The target was an archaeal protein, the cytotoxic translational repressor of a toxin-antitoxin stability system.

Target sequence: MSEIPLTDEETRVIFAGEAAANLRSLEGSEQEQIISRLVSVLESESPPSAMVHERIGLLDIYTAGDQIRLYTRVVDEIPRGDAKYHLVYLFYIDDDHEYDRKELATYNQTAEAKLQEATSLETVQDVDAYLDTMNALDADDLRDLLD

Starting binder sequence: MTEEEERRAEEIRRKRREVKRLFKAYVKKRKEENGGKDAEEFKEERRELFLIWIDLFSNPNPPLEDLDRLIRKLESLI

A model of the two together, with the target as the first chain:
């Protein structure tokens, strides 16, 4: 054991809103860039909120490659017993650096709702049931797609 | 929520868990067959199945037939 143990922190991504459809519409190389970026965020020793490129309202934006923006809501430090979980709700993927002000309002409403859902989790059983129900994915789940 | 709606929601949750289980098994089997490395010809197949899986999970009320079709497809690949 080379270090004093750190609290085990795990990050999961949840595909929400239009993100799955966005991802499906992109070319394979772009899909791989996005999955690779998500793996990097999920495996990082830094909390996911520290890796956010930009914040617009309640939206936490990551970049993938030169042109791709991932519109998310990050909820850090969800208690789970003696550990902590972080959730990245991915709502929308923009592959040409465009956005519409109407769409931002919708995504901000979604982000607020997801924050409220995540912060309402009180017990280990609540967290585990929620992660299962929402199909929260970890880095190993996503990494299977990169090899 | 009516009894019928609750039953449908529970069935969706069960099928979603089954899809995830089968997908993980499918990936594991393909890698074991190739010495821990996925063959290039199966990379596209894996990606398409994943995208279908994620798309169905994004829909709060997916057609049960679509979930069953994905389950049967994954079962056939394992």

Every structure and binding outcome here was predicted by a model, and none was measured.

## Step 1: Val27Arg

We began with Val27Arg, in the binder's first helix, where valine rested against the target's Asp144. Computed binding hardly moved, and the starting design remained the running best. Arginine hydrogen-bonded to the backbone of Asp144 and reached the target's Leu145, but binder residues Lys24 and Arg46 lost their own contacts with Asp144. The gains and losses may simply have cancelled.

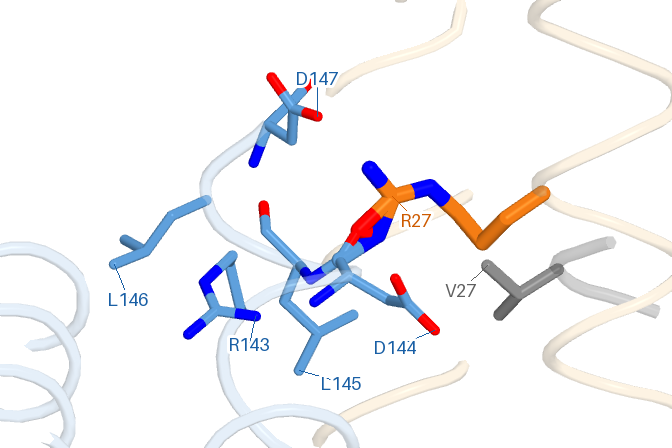
Val27Arg beside target residues Arg143 through Asp147, with the old side chain gray, the new one orange and the target's residues blue. Dashes in these pictures mark polar contacts in a single prediction; only those that persist from model to model count as bonds in the text.

## Step 2: Arg16Lys

Earlier in the same helix, Arg16Lys replaced an arginine that had no lasting contact with the target. This mutation was predicted to boost binding greatly, and it entered the running best. Lysine donated a hydrogen bond to the backbone of the target's Thr133, and the binder's Arg13 settled against the target's Asp132. Since the charge was unchanged, lysine's more compact tip probably suited this spot better.

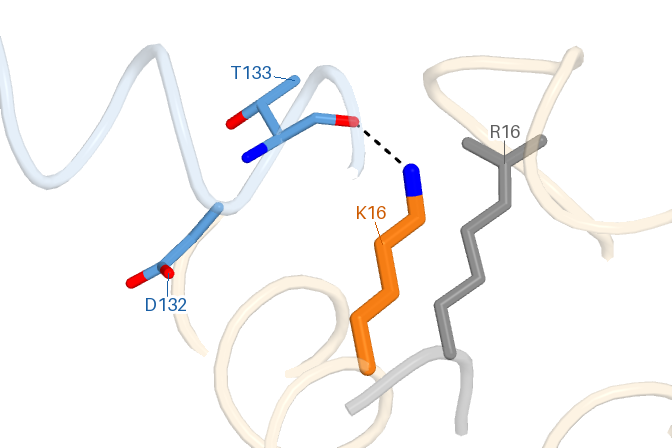
Arg16Lys near the target's Asp132 and Thr133.

## Step 3: Ser58Ala

Ser58Ala took us to the second helix, where serine only grazed the target's Phe15 and Ala20. Computed binding went down, so serine stayed. Alanine did lean on Phe15, and new hydrogen bonds appeared elsewhere, but the binder's Lys16 and Arg13 let go of the target's Thr133 and Ala129, respectively. Those distant losses may have outweighed a small hydrophobic gain.

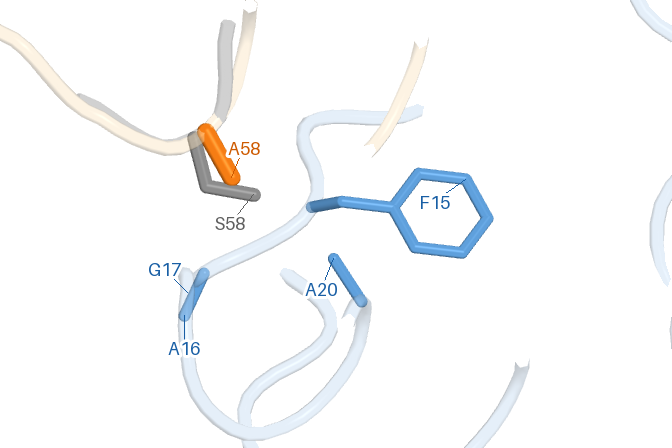
Ser58Ala with the target's Phe15, Ala16, Gly17 and Ala20.

## Step 4: Asp55Glu

Asp55Glu added one carbon to a second-helix side chain that formed a salt bridge with the target's Arg24. The variant was less likely to bind, by the model, and was set aside. Glutamate kept the bridge and also touched the target's Ala20 and Ala21, while the binder's Phe23 came away from the target's Asp144. These contacts offered no clear explanation for the decline.

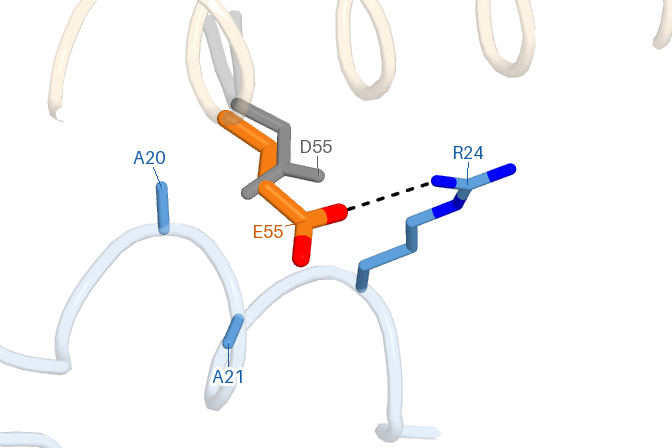
Asp55Glu alongside the target's Ala20, Ala21 and Arg24.

## Step 5: Trp53Tyr

Next came Trp53Tyr, exchanging aromatic rings where the second helix lay against the target's Leu137. It was expected to reduce affinity, and tryptophan was retained. Tyrosine hydrogen-bonded to the target's Asn135 but gave up Leu137, and the binder's Arg13 and Lys16 lost contacts too. Perhaps the smaller ring changed how the whole binder sat.

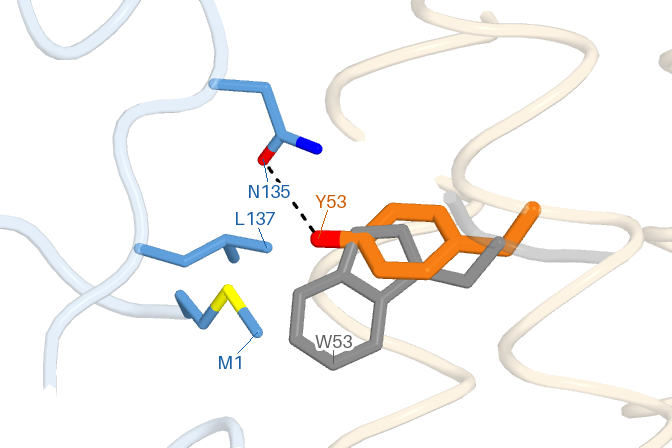
Trp53Tyr among the target's Met1, Asn135 and Leu137.

## Step 6: Lys24Glu + Arg46Tyr

Lys24Glu + Arg46Tyr altered both helices. The binder's Lys24 had formed salt bridges with the target's Asp141 and Asp144, while its Arg46 bonded to the backbone of Asp144 and touched the target's Asp147. The pair was predicted to diminish binding and was dropped.

Glutamate found no stable partner, and tyrosine lay against the target's Asp144 and Leu145 without the hydrogen bond. Removing two positive charges and adding a negative one beside an acidic surface was probably unfavorable, though we could not divide the blame between the mutations.

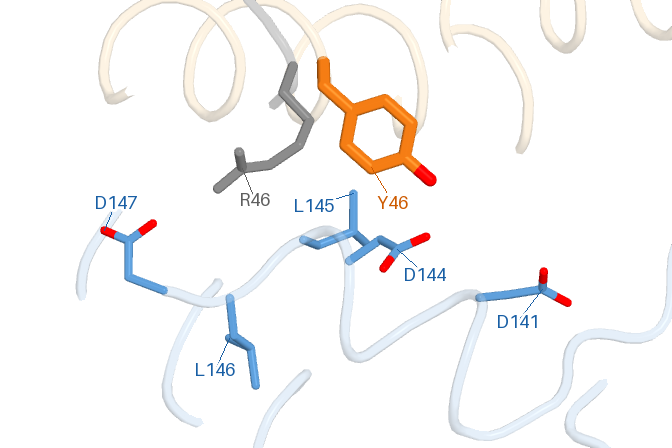
Arg46Tyr with the target's Asp141 and Asp144 through Asp147.

## Step 7: Asp38Met + Ile52Thr

Asp38Met + Ile52Thr changed a loop aspartate that touched the target's Asp147 and a second-helix isoleucine that brushed the target's Arg24. Computed binding went up, and both mutations joined the running best.

Neither new side chain made much contact. Elsewhere, the binder's Arg46 gained contact with the target's Leu145, and its Arg47 left the target's Glu32 and Leu145 for a hydrogen bond to Gln31. Relief of repulsion between the two aspartates was a plausible cause, but neither mutation was tested alone.

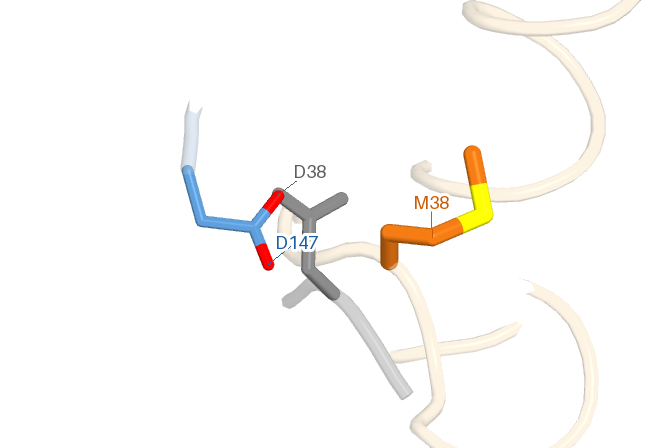
Asp38Met near the target's Asp147.

## Step 8: Glu48Trp

Glu48Trp put a large ring in the second helix, where glutamate had formed a salt bridge with the target's Arg24. The model made this design less likely to bind, so it went no further. Tryptophan held no steady contact, and the binder's Lys20 lost its hydrogen bond to the backbone of the target's Ala136. The likely cost was giving up polar contacts for bulk that added nothing.

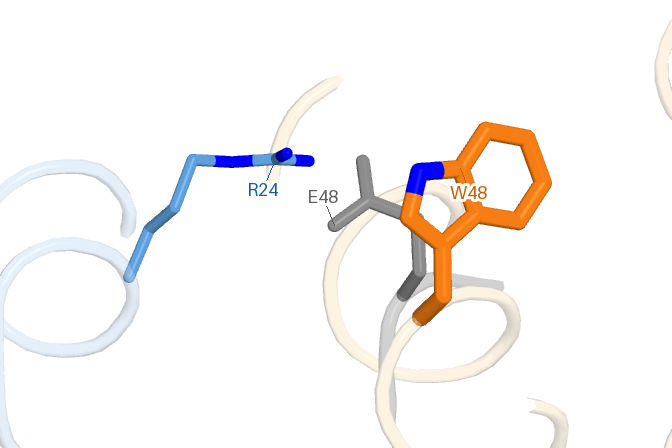
Glu48Trp beside the target's Arg24.

## Step 9: Arg17Met

Back in the first helix, Arg17Met replaced an arginine that both lay against the target's Asp132 and paired with its charge. Predicted binding fell, and the running best stood. Methionine still touched Asp132 but could not form the salt bridge, and the binder's nearby Arg13 and Lys16 lost contacts. This suggested that reaching Asp132 was not enough without the charge.

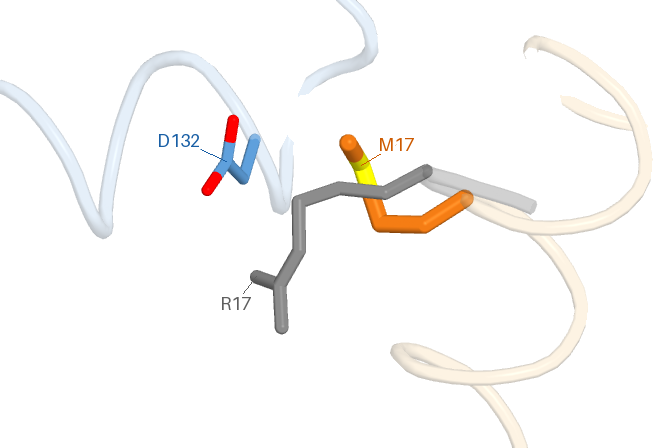
Arg17Met next to the target's Asp132.

## Step 10: Arg17His

Arg17His offered a shorter, mostly neutral side chain in place of that same partner of the target's Asp132. It was expected to reduce affinity and was not kept. Histidine touched the target's Met1 instead, leaving Asp132 behind. It probably lacked both the reach and the dependable charge for the bridge.

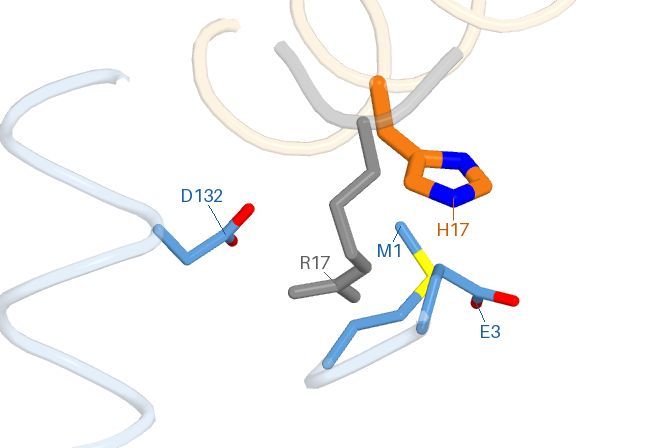
Arg17His with the target's Met1, Glu3 and Asp132.

## Step 11: Arg17Glu + Lys20Arg

Arg17Glu + Lys20Arg reversed the charge facing the target's Asp132 and replaced a neighboring lysine, which had bridged to the target's Asp141 and bonded to the backbone of Ala136. Computed binding went down, and neither mutation was carried forward. The new arginine held Asp141 but not Ala136, while glutamate had no lasting contact. Repulsion from Asp132 seemed likely, although this pair alone could not establish it.

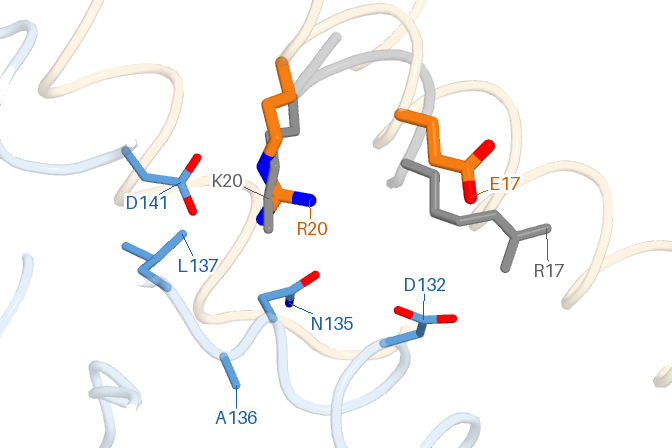
Arg17Glu + Lys20Arg with the target's Asp132, Asn135, Ala136, Leu137 and Asp141.

## Step 12: Lys20Arg

Then we saw Lys20Arg by itself, replacing the lysine that had engaged the target's Ala136 and Asp141. Predicted binding was essentially unchanged, so lysine stayed. Arginine kept the Asp141 bridge and added one to the target's Asp138, perhaps making up for the lost backbone bond. That pointed to Arg17Glu as the main liability in the previous step.

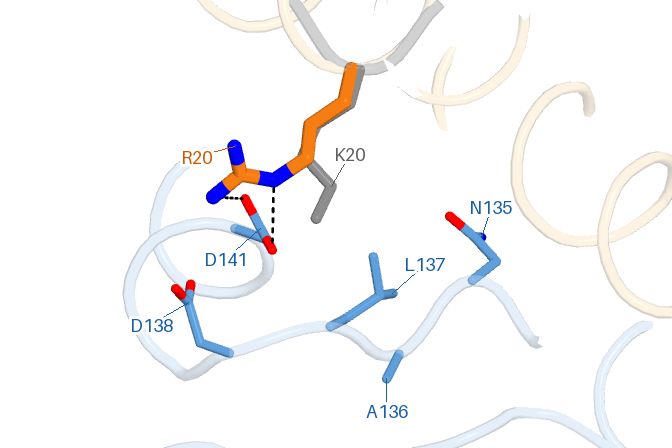
Lys20Arg near the target's Asn135 through Asp138 and Asp141.

## Step 13: Arg17Tyr

Arg17Tyr placed an aromatic ring where arginine had bridged to the target's Asp132. The mutation was predicted to diminish binding and was discarded. Tyrosine did not engage the target steadily, and the binder's Arg13 and Lys16 again lost contacts. All four replacements at position 17 had removed the salt bridge, making its loss the simplest shared explanation.

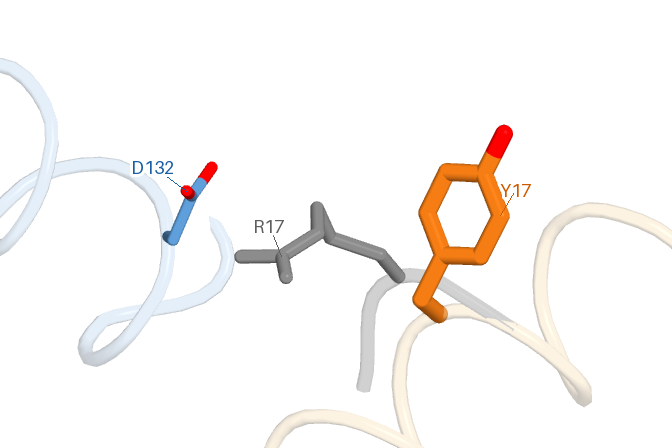
Arg17Tyr beside the target's Asp132.

## Step 14: Phe57Gly

Near the end of the second helix, Phe57Gly removed a ring that rested on the target's Asn135. This was expected to enhance affinity by a large margin, and the variant became the running best.

Glycine only skimmed the target's Thr133, Met134 and Asn135. Elsewhere, though, the binder's Phe23 regained the target's Asp144, its Arg47 recovered the salt bridge to Glu32, and its Leu51 reached Gln31. Glycine usually costs a helix some stability, but here removing a bulky ring from a polar neighbor may have let both helices sit better.

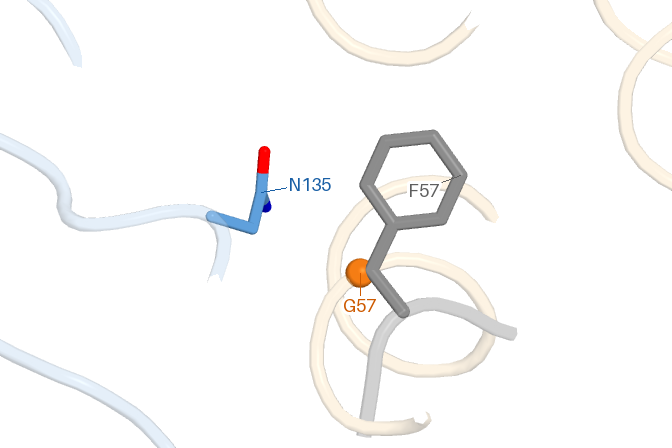
Phe57Gly next to the target's Asn135.

## Step 15: Trp53Arg

Trp53Arg revisited the tryptophan, which by now hydrogen-bonded to the target's Asn135 and lay against Leu137 and Asp141. Computed binding stayed about level, and the running best was unchanged. Arginine formed a salt bridge with Asp141, while the binder's Ile54 took up contact with Leu137. That compensation may explain why arginine was tolerated where tyrosine, in an earlier design, was not.

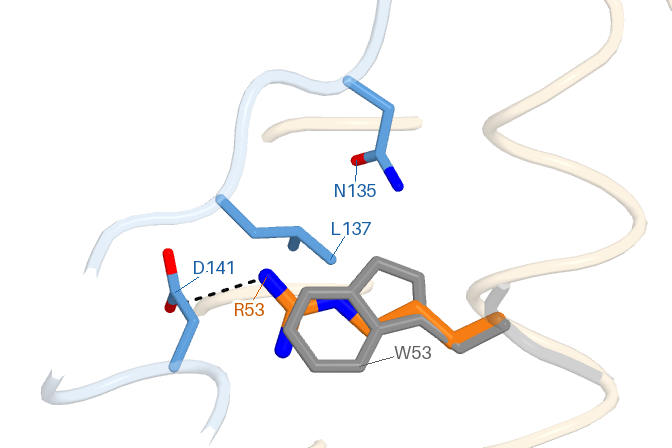
Trp53Arg among the target's Asn135, Leu137 and Asp141.

## Step 16: Asp55Tyr

Asp55Tyr exchanged one of the acidic partners of the target's Arg24 for a ring. By the model, the variant was about as likely to bind, and aspartate remained. Tyrosine spread across the target's Ala20, Ala21 and Arg24, while the salt bridges from binder positions 48 and 55 both vanished. The broad ring may have offset those losses through packing.

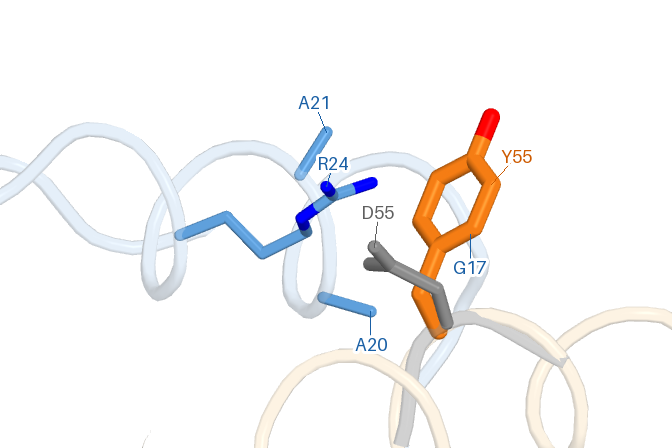
Asp55Tyr with the target's Gly17, Ala20, Ala21 and Arg24.

## Step 17: Val27Leu + Glu48Arg

Val27Leu + Glu48Arg enlarged the side chain resting on the target's Asp144 and reversed a charge paired with the target's Arg24. Expected affinity changed little, so neither was adopted. Leucine kept the Asp144 contact and arginine found no steady partner, while the binder's Lys24 and Ile54 gained packing contacts. Either the Glu48 bridge was dispensable or these gains masked its loss, so that bridge alone may not have explained the Glu48Trp result.

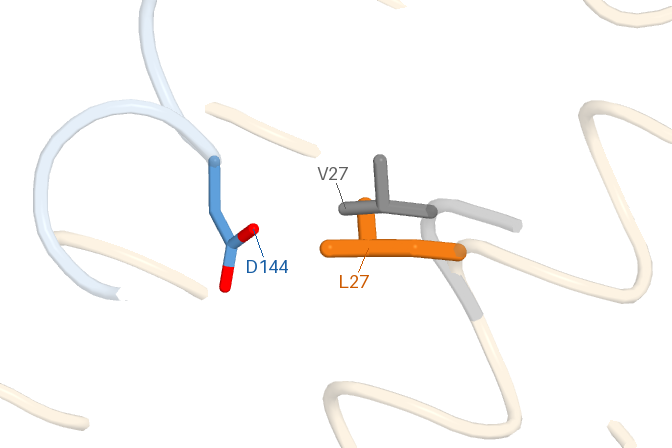
Val27Leu beside the target's Asp144.

## What the predictions favored

The overall best design carried Arg16Lys + Asp38Met + Ile52Thr + Phe57Gly and was predicted to bind far better than the start, with a confidently modelled interface.

Final binder sequence: MTEEEERRAEEIRRKKREVKRLFKAYVKKRKEENGGKMAEEFKEERRELFLTWIDLGSNPNPPLEDLDRLIRKLESLI

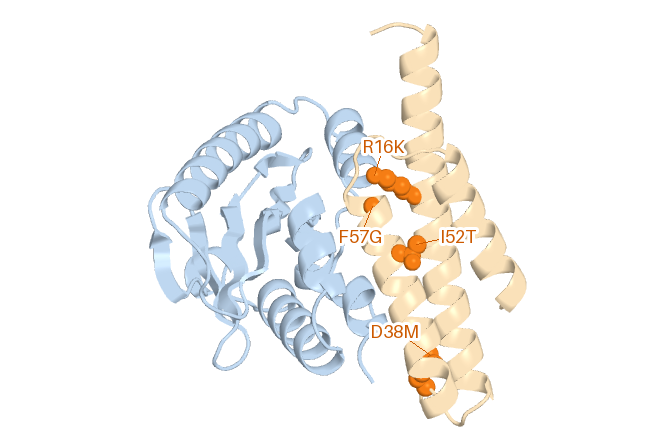
The whole final complex, with the target pale blue, the binder pale orange and side chains that differ from the start as orange spheres.

So what did this target want? Along the binder's first helix, the predictions favored positive side chains: Lys16 for the backbone of the target's Thr133, Arg17 for its Asp132, lysine or arginine at position 20 for its Asp141, and Lys24 for its Asp141 and Asp144.

On the second helix, the favored design used hydrophobic Phe50, Leu51 and Ile54 to cover the target's Phe15, Ala20, Leu23, Ile35, Leu142 and Leu145. The binder's Arg46 and Arg47 supplied polar bonds, and its Glu48, Thr52 and Asp55 surrounded the target's Arg24. Binder position 53 accepted tryptophan or arginine, position 55 accepted aspartate or tyrosine, and position 57 did far better with glycine than phenylalanine.

The predictions argued against replacing the binder's Arg17, and against tryptophan at 48, tyrosine at 53, glutamate at 55 or alanine at 58. More tentatively, since the evidence came from paired mutations, they favored keeping negative charge away from the target's acidic C-terminal end.